Biochemist: We have a nanobody against a lipoprotein from an unclassified Aeromicrobium.

The target sequence is: MRPALVTTIIVLGLALGACGDNKEDKMRTIDEVASQARRDIDALAARLGSDPEVREDVITDCTPGQKDSGKDLIYTIHVTIEPGAMDRLKGEIADDLKADGWTVKEDAGSDSVRFAKGDATMGAEVWEDLGKASVGGSGGCVK

The starting design is: QVQLQESGGGLVQAGGSLRLSCAASGNIFSLIYVGWYRQAPGKEREFVAAIRLNGSTNYADSVKGRFTISRDNAKNTVYLQMNSLKPEDTAVYYCASNGEEYWGQGTQVTVSS

Modelled complex:
Amino acid sequence: MRPALVTTIIVLGLALGACGDNKEDKMRTIDEVASQARRDIDALAARLGSDPEVREDVITDCTPGQKDSGKDLIYTIHVTIEPGAMDRLKGEIADDLKADGWTVKEDAGSDSVRFAKGDATMGAEVWEDLGKASVGGSGGCVK
Amino acid sequence: QVQLQESGGGLVQAGGSLRLSCAASGNIFSLIYVGWYRQAPGKEREFVAAIRLNGSTNYADSVKGRFTISRDNAKNTVYLQMNSLKPEDTAVYYCASNGEEYWGQGTQVTVSS
Repeated sequence: MRPALVTTIIVLGLALGACGDNKEDKMRTIDEVASQARRDIDALAARLGSDPEVREDVITDCTPGQKDSGKDLIYTIHVTIEPGAMDRLKGEIADDLKADGWTVKEDAGSDSVRFAKGDATMGAEVWEDLGKASVGGSGGCVK
Repeated sequence: QVQLQESGGGLVQAGGSLRLSCAASGNIFSLIYVGWYRQAPGKEREFVAAIRLNGSTNYADSVKGRFTISRDNAKNTVYLQMNSLKPEDTAVYYCASNGEEYWGQGTQVTVSS
């Protein structure tokens, strides 16, 4: 029995500080950041495998128990992969992401690659023997 | 299902140091967001420190400058280095991950004066 992570998409959190002016650069909402992170992680998942299954989709406080500390998205997907997914992840997929402004971080184990762009991070862990991978990350804390 | 295991607790004299570890089963996304919490007898559990997958950290005011949280993604492990320990740091220390969805069983830290 896998943990049933109830996905709560907080589209309309408290509108603290959301007055509308000049929002594109200095006051991105958690909704905007989370939507972008989901799109980026979904795209990576689609490049790596098929039959996506969302495992975690949670918006949480940046500092636990402090509601005004900002919000962050935690988002993970499992996919079914074909043999050679790790080579593609380290090769052509990583090359494409670097061209799209992502930095490759090789601070994970040999079965994983992590990518960073600003405060956002995503990556994949590949389980070749199971024919599966986990793809996930976060959008970064939004105050 | 993610399981978290704390270790590194013990008895230490005031002014001493300990390093706690929180090792996770699963994958690198089991520890996207990790917090350390502590609970002293008769008190509510309180936040100590947190680290995110992107490396950013937060600390409770009571531990800033004395405690350092860090992570080793290759080992799927988060650490809490506790320096300049005080008797009021005595508690069971827990790690929790991903918005407090997963919790460890705790490790006892006792600081004697």

How does it sit?

Structural biologist: All structures and binding effects here are computed, not measured. Numbering runs sequentially along each chain, without an antibody scheme. The nanobody lies across the target's strands, with CDR1's F29 over target G123, A124 and G136. In CDR2, R52 forms a salt bridge with target D72, while CDR3's N98 hydrogen-bonds to target E56. The framework reaches the target's loops at P64 and D107.

Biochemist: Is it correct to say that I32F is predicted to outperform the starting design?

Structural biologist: No, it falls far short. The binder's I32 rests against target I74 and G137, and with phenylalanine no reliable pose emerges. The ring may be too bulky for that spot.

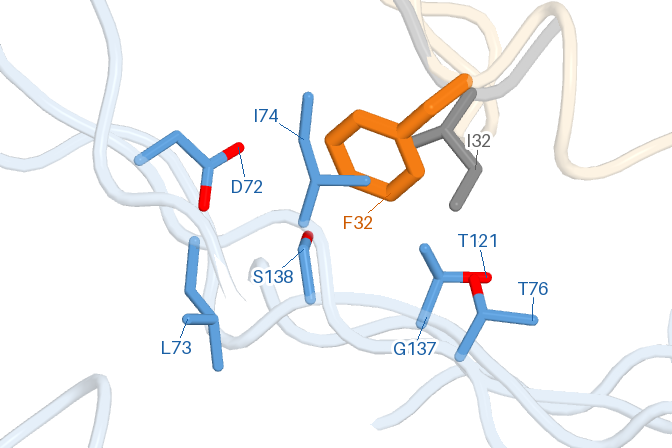
I32F is shown near target I74 and G137, with the old side chain gray, the new one orange and target residues blue. Each close-up shows one of several predicted models, with close polar atoms joined by dashes; only those that persist from model to model count as bonds in the text.

Biochemist: Would swapping the parent sequence, our best so far, for F29Y/N58S improve predicted binding?

Structural biologist: Yes, and both edits carry forward. Y29 still covers target G123, A124 and G136, and adds hydrogen bonds to the backbone of V113 and A124. In CDR2, N58 only grazed target C62 and T63, whereas S58 settles against T63. A ring that also hydrogen-bonds plausibly suits these strands, though either edit could be responsible.

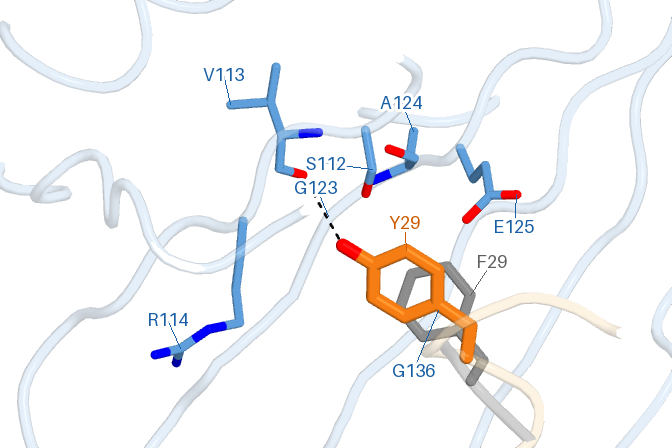
F29Y is shown with target V113, G123, A124 and G136.

Biochemist: Does I32D/N98Y lose affinity?

Structural biologist: Yes, a large loss is predicted, with no dependable pose. Aspartate puts a charge where the binder's I32 met hydrophobic target I74, and tyrosine replaces the small amide bonded to target E56. Either could be costly.

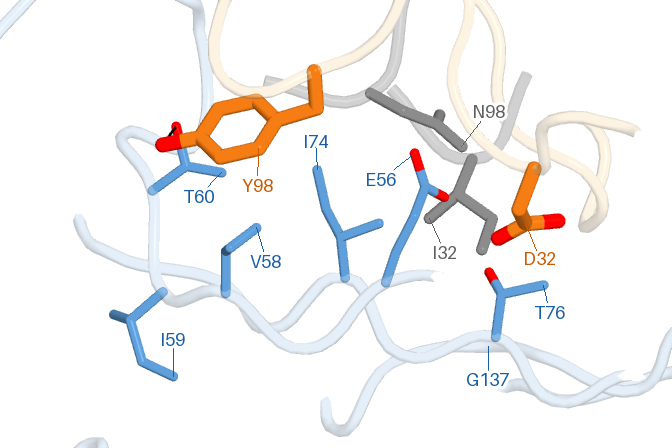
I32D/N98Y is shown near target E56, I74 and G137.

Biochemist: Does L53F/N98D outperform the parent sequence?

Structural biologist: No, it is predicted to do far worse, and cannot be placed with confidence. The binder's L53 lies against target R114 and T121, where a ring might crowd. D98 would also bring a negative charge beside target E56.

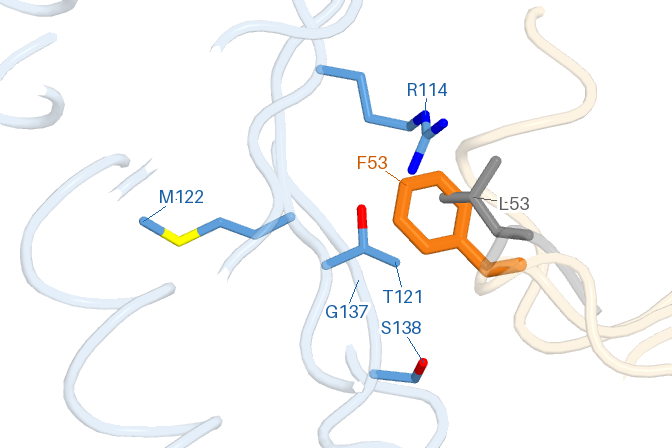
L53F is overlaid on the parent's pose near target R114 and T121.

Biochemist: Would switching to N27R be an improvement?

Structural biologist: No, a major predicted setback. The binder's N27 touched target E125 and W127. Arginine keeps W127, reaches L130 and forms a salt bridge with D129. However, the binder's Y29 loses both bonds to the target backbone, its N98 loses the bond to target E56, and its E101 comes close to that same acid. The new salt bridge seems to come at the expense of the wider fit.

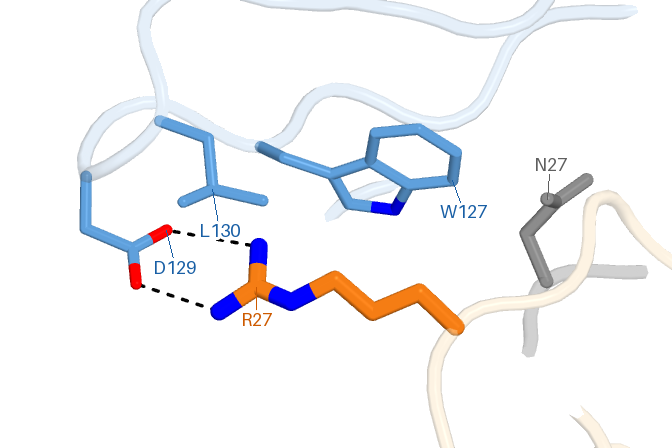
N27R is shown near target W127, D129 and L130, with the old binder overlaid on the new pose.

Biochemist: Does N27Y/Y102F give up affinity?

Structural biologist: Yes, it is expected to drop sharply, and no convincing pose remains. CDR3's Y102 only brushed target E56. With arginine also faring badly at binder position 27, I suspect large side chains fit poorly beside target W127.

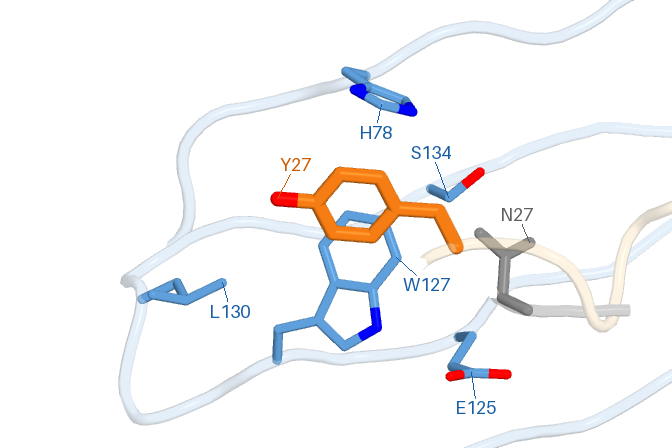
N27Y is overlaid on the parent's pose near target E125 and W127.

Biochemist: Is it fair to say Y29I/S58R beats the parent sequence?

Structural biologist: No, it is predicted to trail badly, with its placement uncertain. Isoleucine lacks the flat ring and hydroxyl that the binder's Y29 presents to the target's strands, and arginine puts a long, charged chain where S58 met target T63. The two effects can't be separated.

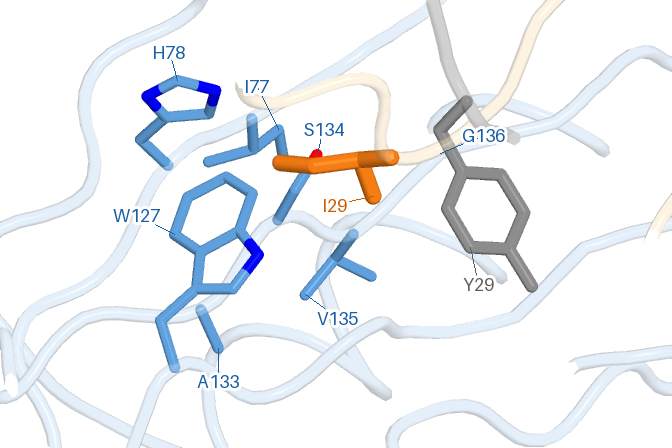
Y29I is overlaid on the parent's pose near target S134, V135 and G136.

Biochemist: Would moving to Y33W/E101K help?

Structural biologist: Yes, it is a predicted improvement and becomes the parent sequence. The binder's W33 contacts target P64 and I74, as tyrosine did. Its E101 had no stable partner, but K101 lies against target E56 and hydrogen-bonds to the backbone of R55. Replacing an acid with a base near E56 makes electrostatic sense, although the larger ring may also contribute.

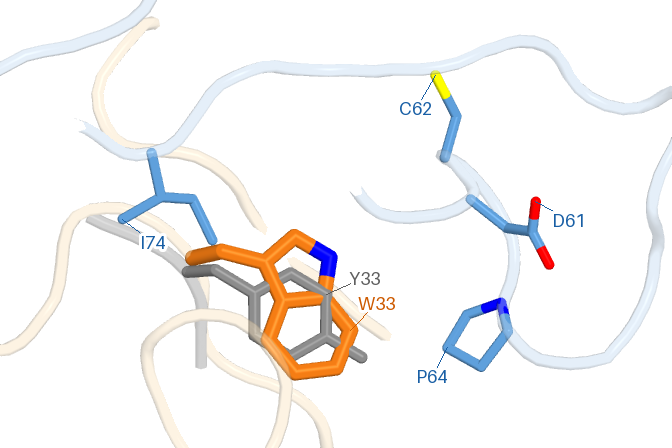
Y33W is shown with target P64 and I74.

Biochemist: On this parent sequence, does L53F/N98D lose affinity?

Structural biologist: Yes, the predicted loss is again severe, with no trustworthy pose. The parent's L53 still touches target R114 and T121, and its N98 still bonds to target E56, so the same crowding or repulsion could apply.

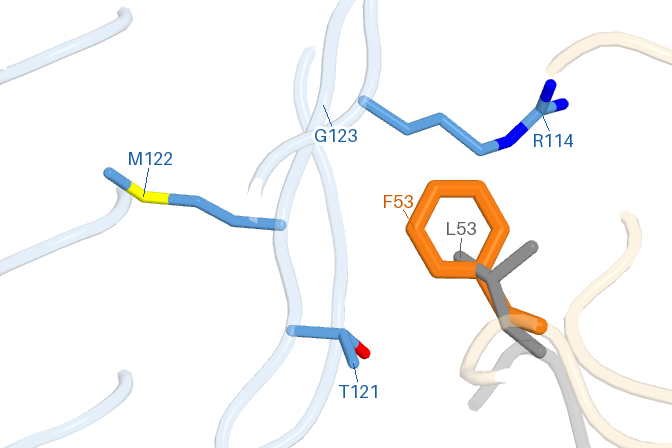
L53F is shown near target R114, T121 and G123.

Biochemist: Does L53V/Y102S outdo the parent sequence?

Structural biologist: No, it is predicted to be much weaker and finds no clear pose. Valine may be too short to lie along target R114 and T121 as leucine does. The binder's Y102 now hydrogen-bonds to target E56, which serine probably cannot reach.

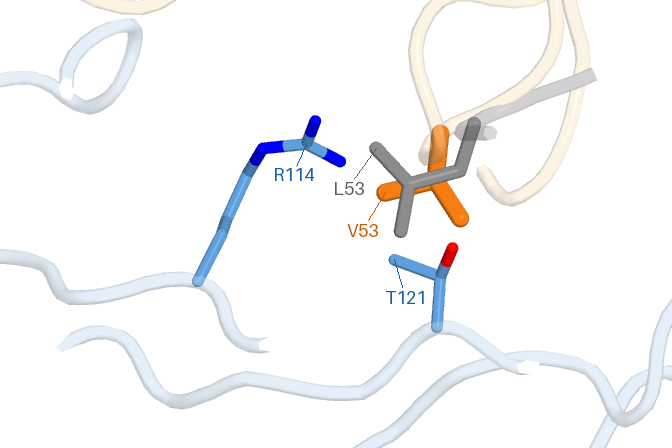
L53V is shown with target R114 and T121.

Biochemist: Would W33I/N98K be a step forward?

Structural biologist: No, the prediction is a big step back, without a reliable pose. Isoleucine removes the binder's ring from target P64 and I74. Lysine might seem a match for target E56, but could be too long for the place N98 occupies between that residue and I74.

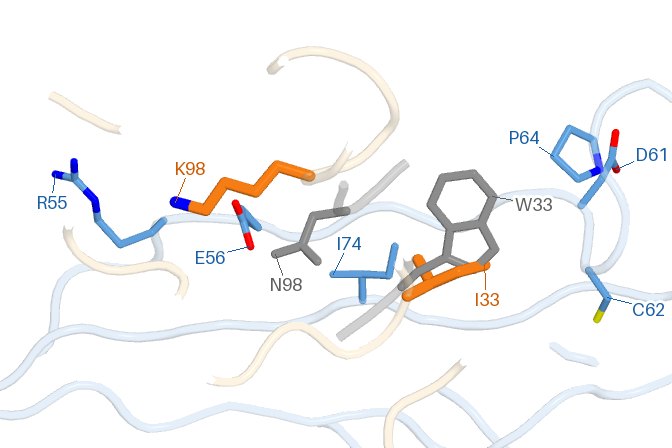
W33I/N98K is overlaid on the parent's pose near target E56, P64 and I74.

Biochemist: Does I28L cost affinity?

Structural biologist: No, it gains predicted affinity and is carried forward. The parent's I28 only skims target S112 and E125, while L28 hydrogen-bonds to E125 through its own backbone. Leucine may let CDR1 settle better, but isoleucine made that bond in the starting design, so the contacts don't fully explain the gain.

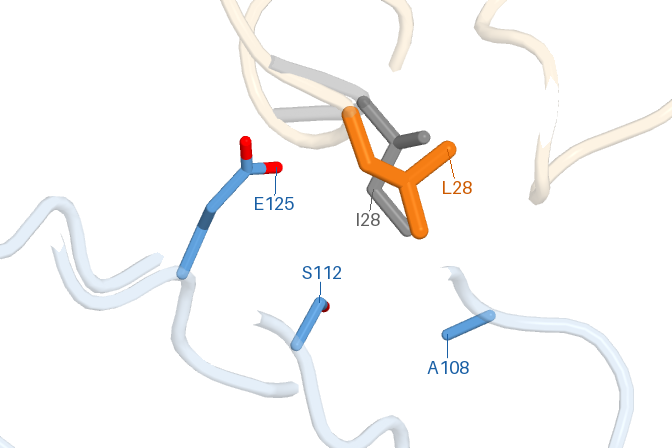
I28L is shown with target A108, S112 and E125.

Biochemist: Does Y29H/N54S outperform the parent sequence?

Structural biologist: No, it is predicted to underperform by a wide margin. The binder's Y29 was bonded to target S112, V113 and A124, whereas histidine holds no lasting contact. S54 loses asparagine's bond to the target's D119 backbone. The binder's L53 gains a backbone bond to target R114, but its K101 and Y102 lose contacts with target E56, suggesting a wider disturbance.

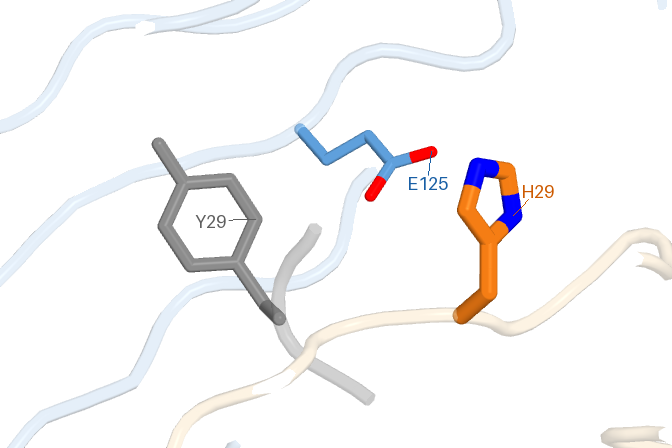
Y29H is shown near target E125, with the old binder overlaid on the new pose.

Biochemist: Would adopting R52K/Y102F improve things?

Structural biologist: No, it's a predicted setback. K52 keeps the salt bridge with target D72 but loses arginine's hydrogen bond to the C62 backbone. F102 still touches target E56 but has no hydroxyl to bond with it. Charge and shape alone appear insufficient at one or both positions.

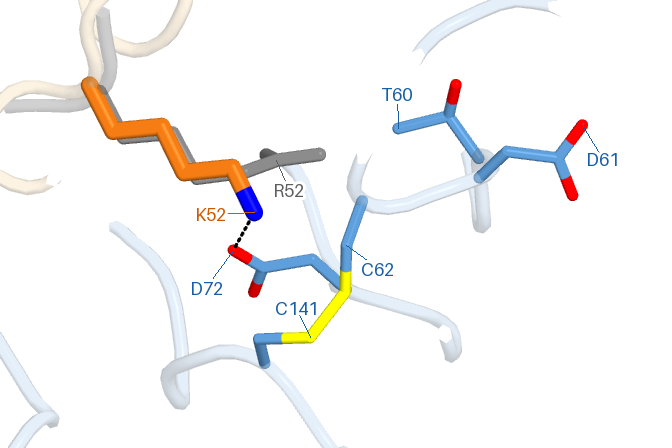
R52K is shown with target C62 and D72.

Biochemist: Does R52I/S58H lose affinity?

Structural biologist: Yes, a steep loss is predicted, and no credible pose is found. Isoleucine can make neither of arginine's polar links to target C62 and D72, and histidine adds bulk beside target T63.

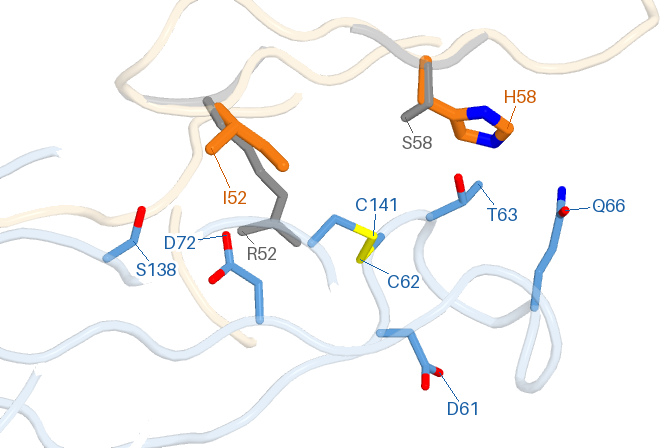
R52I/S58H is overlaid on the parent's pose near target C62, T63 and D72.

Biochemist: Which design comes out best?

Structural biologist: The one carrying I28L/F29Y/Y33W/N58S/E101K. It is predicted to bind far better than the start, with a confidently modelled interface.

Its sequence is: QVQLQESGGGLVQAGGSLRLSCAASGNLYSLIWVGWYRQAPGKEREFVAAIRLNGSTSYADSVKGRFTISRDNAKNTVYLQMNSLKPEDTAVYYCASNGEKYWGQGTQVTVSS

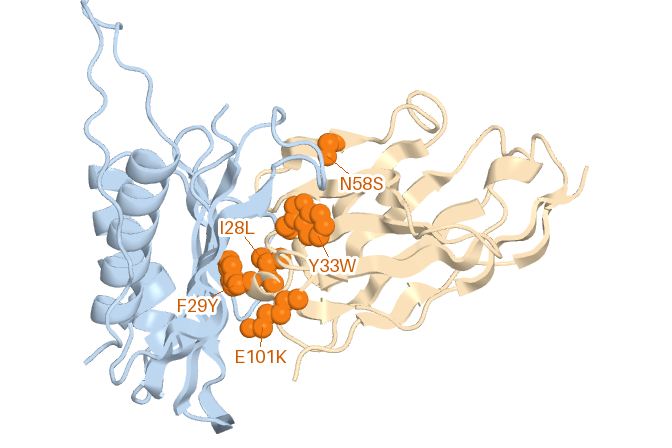
The final complex shows the target in pale blue, the binder in pale orange and side chains that differ from the start as orange spheres.

Biochemist: So what does this target want from a binder?

Structural biologist: In CDR1, the predictions favor compact N27, leucine at 28, tyrosine at 29 across the target's strands, aliphatic I32 against target I74, and an aromatic at 33 against target P64. In CDR2, they favor R52 for target D72 and C62, L53 and N54 along target T121, and small S58 at target T63. CDR3 does best surrounding target E56 with the hydrogen-bond donors N98, K101 and Y102. The framework's contacts with target P64 and D107 persist but were never varied.

The predictions argue against bulk at binder positions 27 and 32, acids near target E56, and giving up the hydrogen bonds of the binder's Y29, R52 or Y102. Most edits came in pairs, so many of these preferences remain inferences.